The target was a phage tail assembly protein from a bacterial source. Its binding site combined a helical surface, where leucines and a methionine lay among lysines, with neighbouring loops that offered both nonpolar and polar side chains.

Target sequence: MEKEKNLTQAAEAEAAAVEARKKQEMEDNPFLVFFKKPHTFEGVSYESVDLSGLEDLHAADMIAVNKTIERGGTVNVLPEMSLEYACLISARATGKPVEFFNALPPKEALKVKNRVTNFLYGED

The starting design was a helical minibinder of 64 residues: SMTATEEVEEKMREGPGFADMQEEVYEDFPELKKEMASKHPEIQEEMAKLLLLLYEEFLEEQAQ

Computed backbone of the complex, before any changes:
């Protein structure tokens, strides 16, 4: 009764504290993307992906991604604006396999694409 | 065959719930709206592919 209400309130307070921490982490790190629902990949559950490794990429990474897209048979005049490009770049930035990003729900993948596009081509 | 841009134009005319989905997506992702309006056909084509992917998810949710 009273103990059960207190345990439920404590659990709700802990959940609210976790969400506030995530929100603060996103404010402190513009490369951190939290998923609406945890993303399960190869049996592991991920609440977020950190794209800060974008800052460590070189032109060779961009060239390699373009070559991969061309070898896939896709004819695209502007591949760097595609979702496929964003997924391949993100894989290089994070060390995760590209399948991690290809398996994201479309809205979550769009969040990732926007971070990549803004970093590479965005205005300050 | 049809480009993604042409398919979006068709869905805007005839697609059940497409306009509602598009409005919600543009609220959440205003940069997508900007890029669709860019007058740059290659950018529009890539953004149209994204809108069609999001529409597919929208239809799956409605079918539940």
């Amino acid at each position: 009764m009273e103990k059960e209400k207190n345990l439920t309130q404590a659990a709700e307070a802990e959940a609210a504290a976790v969400e506030a921490r995530k929100k603060q982490e996103m404010e402190d790190n513009p490369f951190l993307v939290f998923f609406k629902k945890p993303h399960t990949f190869e049996g592991v559950s991920y609440e977020s992906v950190d794209l800060s490794g974008l800052e460590d990429l070189h032109a060779a990474d961009m060239i390699a991604v373009n070559k991969t897209i061309e070898r896939g048979g896709t004819v695209n005049v502007l591949p760097e604006m595609s979702l496929e490009y964003a997924c391949l770049i993100s894989a290089r930035a994070t060390g995760k396999p590209v399948e991690f990003f290809n398996a994201l729900p479309p809205k979550e993948a769009l969040k990732v694409k926007n971070r990549v596009t803004n970093f590479l081509y965005g205005e300050d | 065959s049809m480009t993604a841009t042409e398919e979006v134009e068709e869905k805007m005319r005839e697609g059940p719930g497409f306009a509602d989905m598009q409005e919600e997506v543009y609220e959440d992702f205003p940069e997508l709206k900007k890029e669709m309006a860019s007058k740059h056909p290659e950018i529009q084509e890539e953004m149209a592919k994204l809108l069609l992917l999001l529409y597919e998810e929208f239809l799956e949710e409605q079918a539940q």

All structures here were predicted, and every verdict on binding was computed from their interfaces rather than measured.

In the starting model, binder helix 4 supplied most of the contacts. Its E42, I43 and E46 met the target stretch from N76 to S82, its L50 lay against target L83 and K113, and its L53, L54 and E57 gathered around target P106. Binder F29 reached from a loop to target K107, L110 and K111, while binder D28 and E35 formed salt bridges with target K107 and K113, respectively. Each mutant was made from the best design so far, the incumbent, and compared with it.

The swap E46L, in helix 4, was expected to reduce affinity sharply. The glutamate had made a hydrogen bond to target N76 while resting against M81 and S82, and with leucine the binder could no longer be placed reliably on the target. Leucine offers nonpolar surface but no side-chain hydrogen bond, so the polar link was probably important.

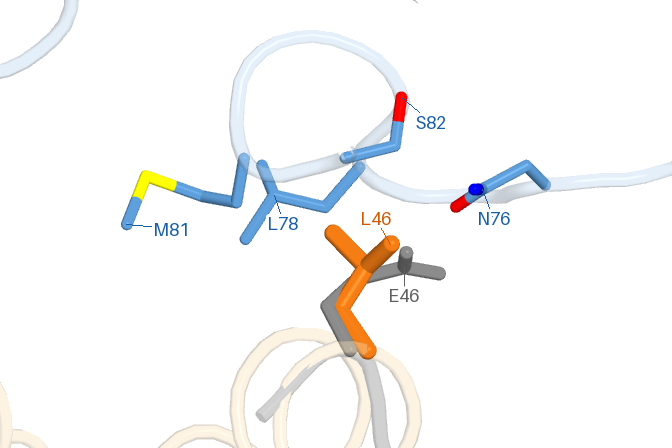
E46L is overlaid on the earlier pose beside target N76, L78, M81 and S82, with the old side chain gray, the new one orange and target residues blue. Only one of the repeated predictions is pictured each time, with dashes for its possible hydrogen bonds; a bond that most other predictions lack is treated as absent in the text.

Predicted affinity fell steeply with E24D/E31K. Binder E24, in helix 2, had only grazed target K107, and E31, in helix 3, had only grazed target N114, yet the mutant yielded no trustworthy binding arrangement. A new positive charge near a lysine-rich surface may have been unfavorable, but the effects of the two swaps could not be separated.

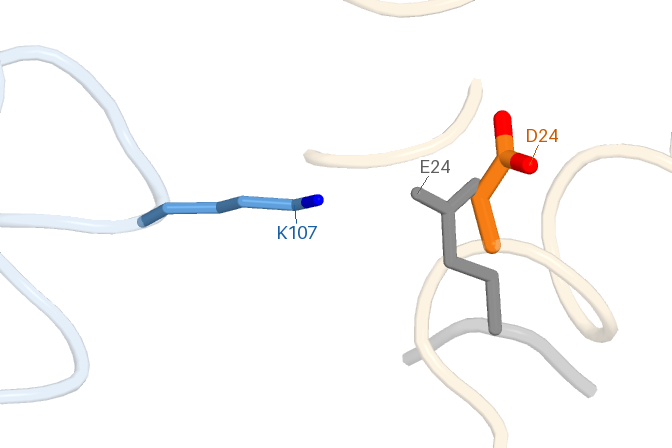
E24D is shown near target K107, with the mutant laid onto the earlier pose.

K49N, in helix 4, was expected to reduce affinity. The lysine had made only glancing contact with target N76, and the position of the mutant on the target was uncertain. So faint a contact explained little, although asparagine favors helices less than lysine does and may have unsettled this one. The starting design remained the incumbent.

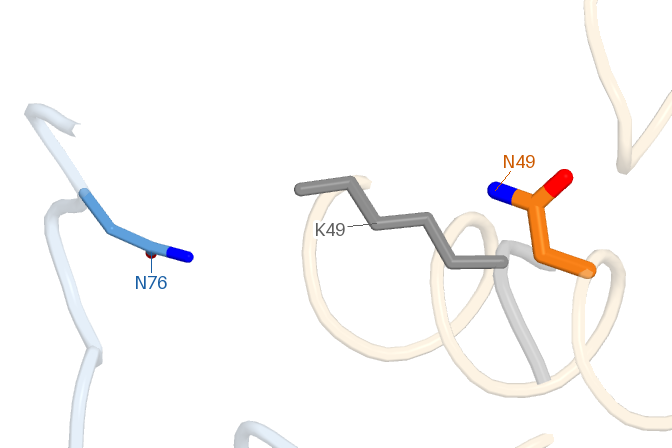
K49N is shown beside target N76.

L50I, also in helix 4, was expected to enhance affinity, and this mutant became the incumbent. Leucine had touched target L83 and K113; isoleucine kept both and added L110, while binder M47 gained contact with K113. The two side chains are the same size, but isoleucine branches closer to the backbone, a shape that apparently fitted better among the target's leucines and the hydrocarbon stem of its lysine.

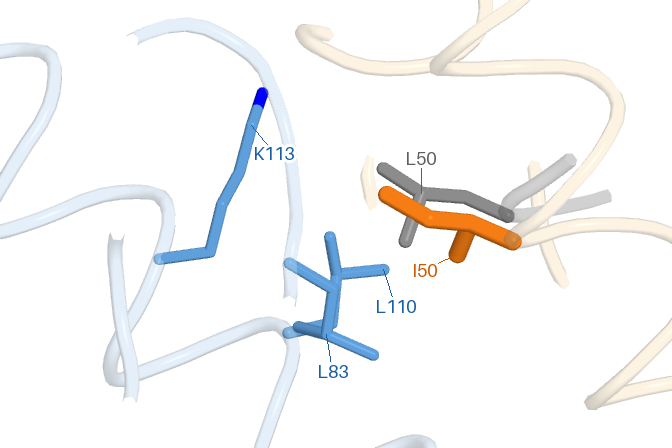
L50I is shown among target L83, L110 and K113.

The helix 4 swap E42A enhanced predicted affinity and was carried forward. Alanine lay against target V77 and L78, just as glutamate had. Since the partners were unchanged, the benefit plausibly came from removing a charge beside two nonpolar residues, or from alanine's strong preference for helices.

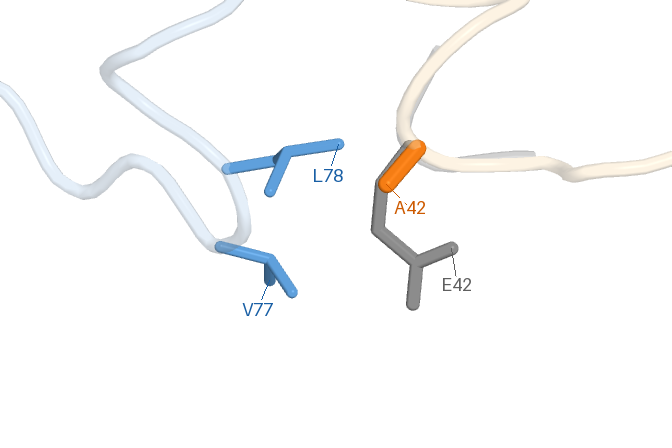
E42A is shown with target V77 and L78.

With E35Y, in helix 3, the expectation was reduced affinity. In the incumbent, the glutamate touched target M81 and formed a salt bridge with K113. Tyrosine kept M81 and reached T117 but gave up the charge pair. Elsewhere, binder I50 lost target L83, and binder D28 recovered its bridge to K107, which had lapsed since the start. The added contacts apparently could not repay the losses.

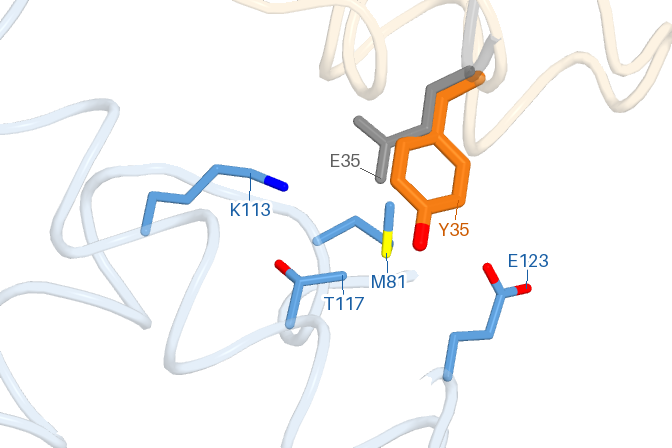
E35Y is shown with target M81, K113, T117 and E123.

Shortening another helix 3 glutamate, through E31D, was expected to reduce affinity. E31 had brushed target N114, whereas aspartate made no lasting contact with the target. Because the charge was conserved, the cost may have reflected aspartate's shorter reach or its poorer fit to a helical backbone.

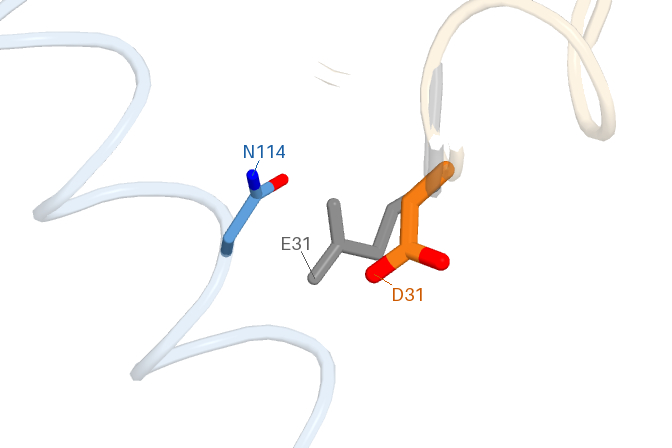
E31D is shown near target N114.

A42M reduced the computed affinity, so alanine stayed. Methionine retained target V77 but lost L78, and binder E46, one turn along helix 4, lost its contact with target S82. Alanine had now outperformed both a long charged residue and a long nonpolar one, which suggested that small size mattered against this target loop and that nonpolar character alone was insufficient.

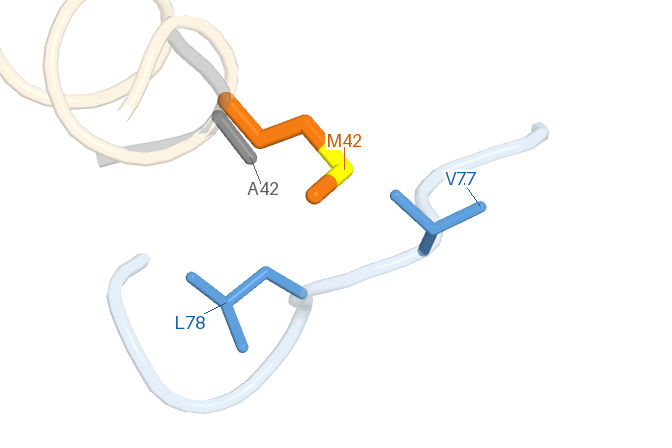
A42M is shown beside target V77 and L78.

The double mutant E35D/L53F was expected to have reduced affinity. In helix 3, aspartate lost the salt bridge to target K113 and scarcely reached M81. In helix 4, phenylalanine settled against target L83 and P106, which leucine had only skimmed in the incumbent. Binder D28 regained its bridge to target K107, but binder I43 and M47 lost their contacts with M81 and K113, respectively. The missing K113 bridge echoed E35Y and was a plausible cause, though neither swap was tested alone.

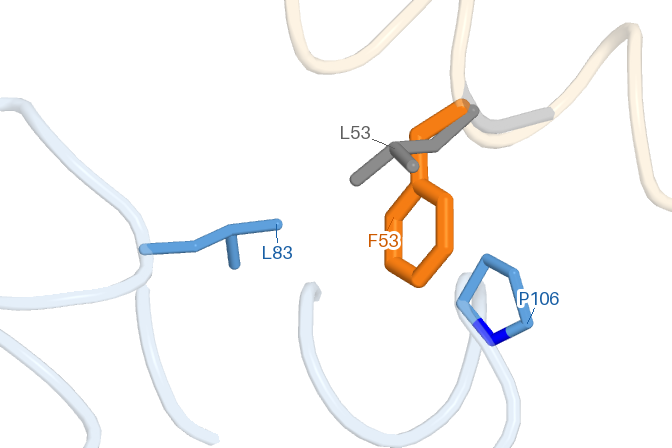
L53F is shown with target L83 and P106.

A reduction in predicted affinity followed A4V/E9L, in helix 1. Neither position had a persistent contact with the target before or after, although binder A42 lost target L78. An indirect effect on the binder's fold was possible, but contacts at the swapped positions did not explain the result.

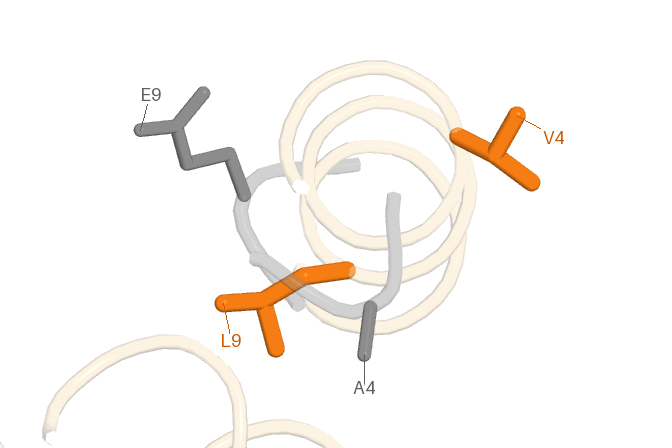
A4V/E9L is shown with the old binder laid onto the new pose and no target residue near enough to draw.

F29Y, in the loop after helix 2, was expected to reduce affinity greatly. Phenylalanine had nestled against target K107, L110 and K111, and tyrosine kept only L110. Lysines have long hydrocarbon stems that can flank a leucine to make a nonpolar seat for a ring. The added hydroxyl probably suited that seat poorly, because it both lengthens the side chain and needs water or another polar partner.

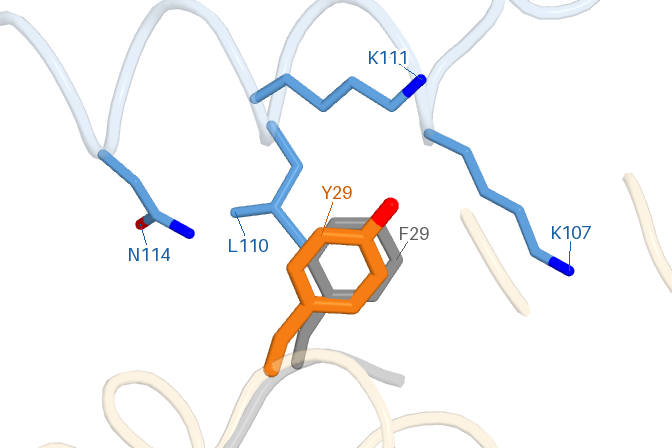
F29Y is shown among target K107, L110, K111 and N114.

The charge reversal E57R, in helix 4, brought a large reduction in expected affinity. Arginine still touched target P106, as glutamate had. Farther away, binder E35 lost target M81 and binder I50 lost L83, although the bridge from binder D28 to K107 returned. A positive charge close to target K107 may have been repelled, shifting the binder enough to loosen distant packing.

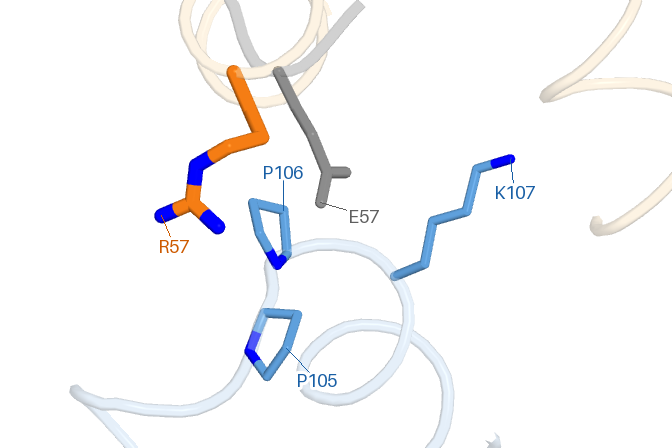
E57R is shown beside target P105, P106 and K107.

For L32H, in helix 3, modelled affinity was much reduced. Both leucine and histidine made only marginal contact with target L110, so the contacts gave no clear reason. The leucine may have supported the binder's own packing near F29, a role that the more polar histidine would fill poorly.

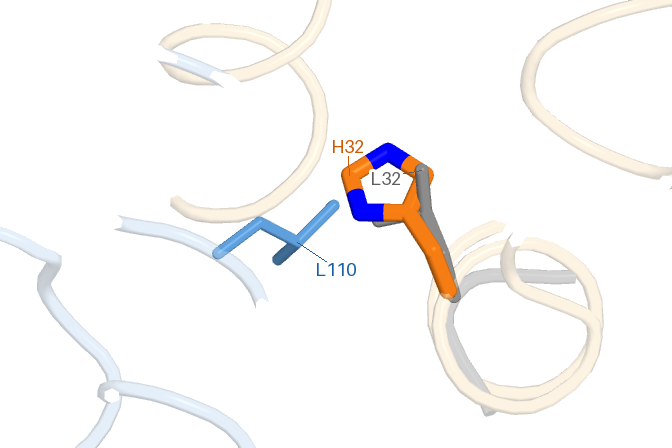
L32H is shown near target L110.

Together, the swaps D28E/M47A were expected to enhance affinity, and both passed into the incumbent. In helix 2, D28 had been only just within reach of target K107, whereas the longer glutamate formed a salt bridge with it. In helix 4, alanine gave up the contacts that methionine had made with target M81 and K113. The bridge may have outweighed that loss, or the smaller residue may have eased the fit; the paired change left the credit undivided.

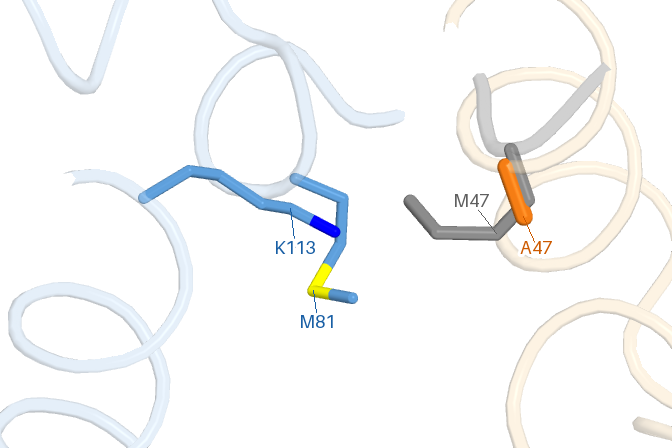
M47A is shown with target M81 and K113.

I50L, which restored the starting residue, was expected to reduce affinity. Leucine held on to target L83 and K113 but lost L110, mirroring the earlier swap at this position. The same preference in two backgrounds strengthened the inference that isoleucine's advantage lay in reaching L110.

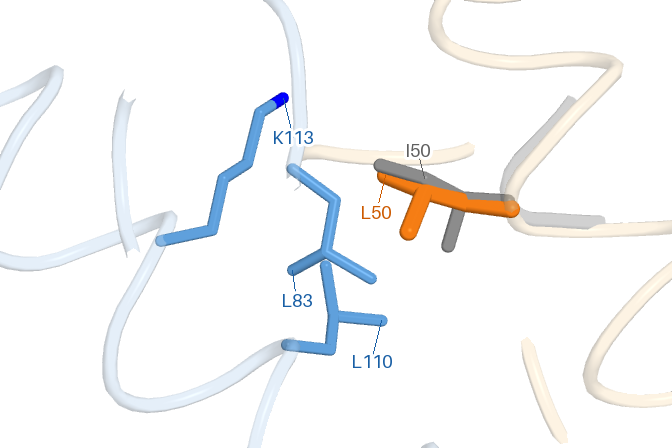
I50L is shown among target L83, L110 and K113.

The loop swap F29M strongly reduced predicted affinity. Methionine touched the same target residues as phenylalanine, K107, L110 and K111, and binder L32 even gained contact with L110, so the contacts alone did not account for the drop. A flexible chain probably could not reproduce the broad, rigid face of the ring. Taken with F29Y, this pointed to a preference for a side chain that was both flat and wholly nonpolar.

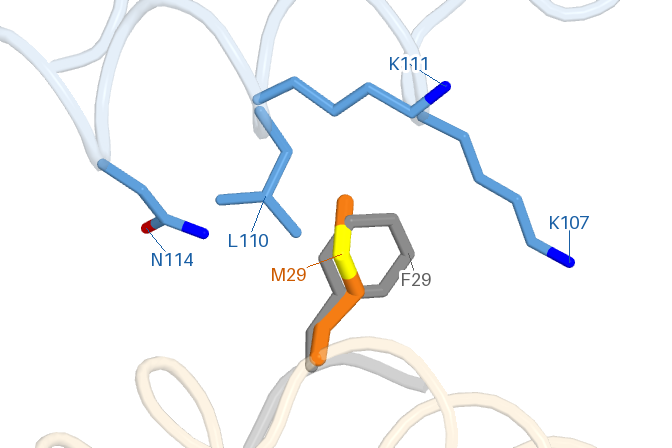
F29M is shown with target K107, L110, K111 and N114.

The best design overall carried D28E/E42A/M47A/I50L in reverse at position 50, that is, L50I. Its interface was modelled with confidence, and its expected affinity was greatly enhanced over that of the start.

Final sequence: SMTATEEVEEKMREGPGFADMQEEVYEEFPELKKEMASKHPAIQEEAAKILLLLYEEFLEEQAQ

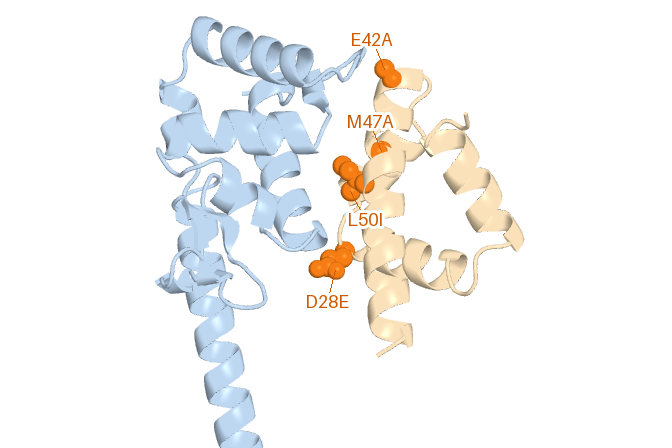
The final complex is shown with the target pale blue, the binder pale orange and the side chains changed by D28E/E42A/M47A/L50I as orange spheres.

Against this target, the predictions favored closely fitted nonpolar side chains at the heart of the interface. Binder position 29 did best as phenylalanine against target K107, L110 and K111, position 50 as isoleucine against L83, L110 and K113, and position 42 as a small alanine against V77 and L78. Binder I43, on target L78 and M81, and binder L54, on P106 and K107, completed the packing but were never varied. Alanine at position 47 was acceptable, at least alongside E28.

Around that packing, the predictions favored glutamates: binder E28 and E35 for salt bridges to target K107 and K113, E46 for the hydrogen bond to target N76, E31 against target N114, and E57 against target P106. They disfavored new positive charge near the target's lysines, a shorter side chain at 31, a longer one at 42, tyrosine or methionine at 29, and changes that removed the polar links at 35 or 46. They also favored keeping binder L32, K49 and the original helix 1, where swaps reduced expected affinity despite little or no direct contact with the target.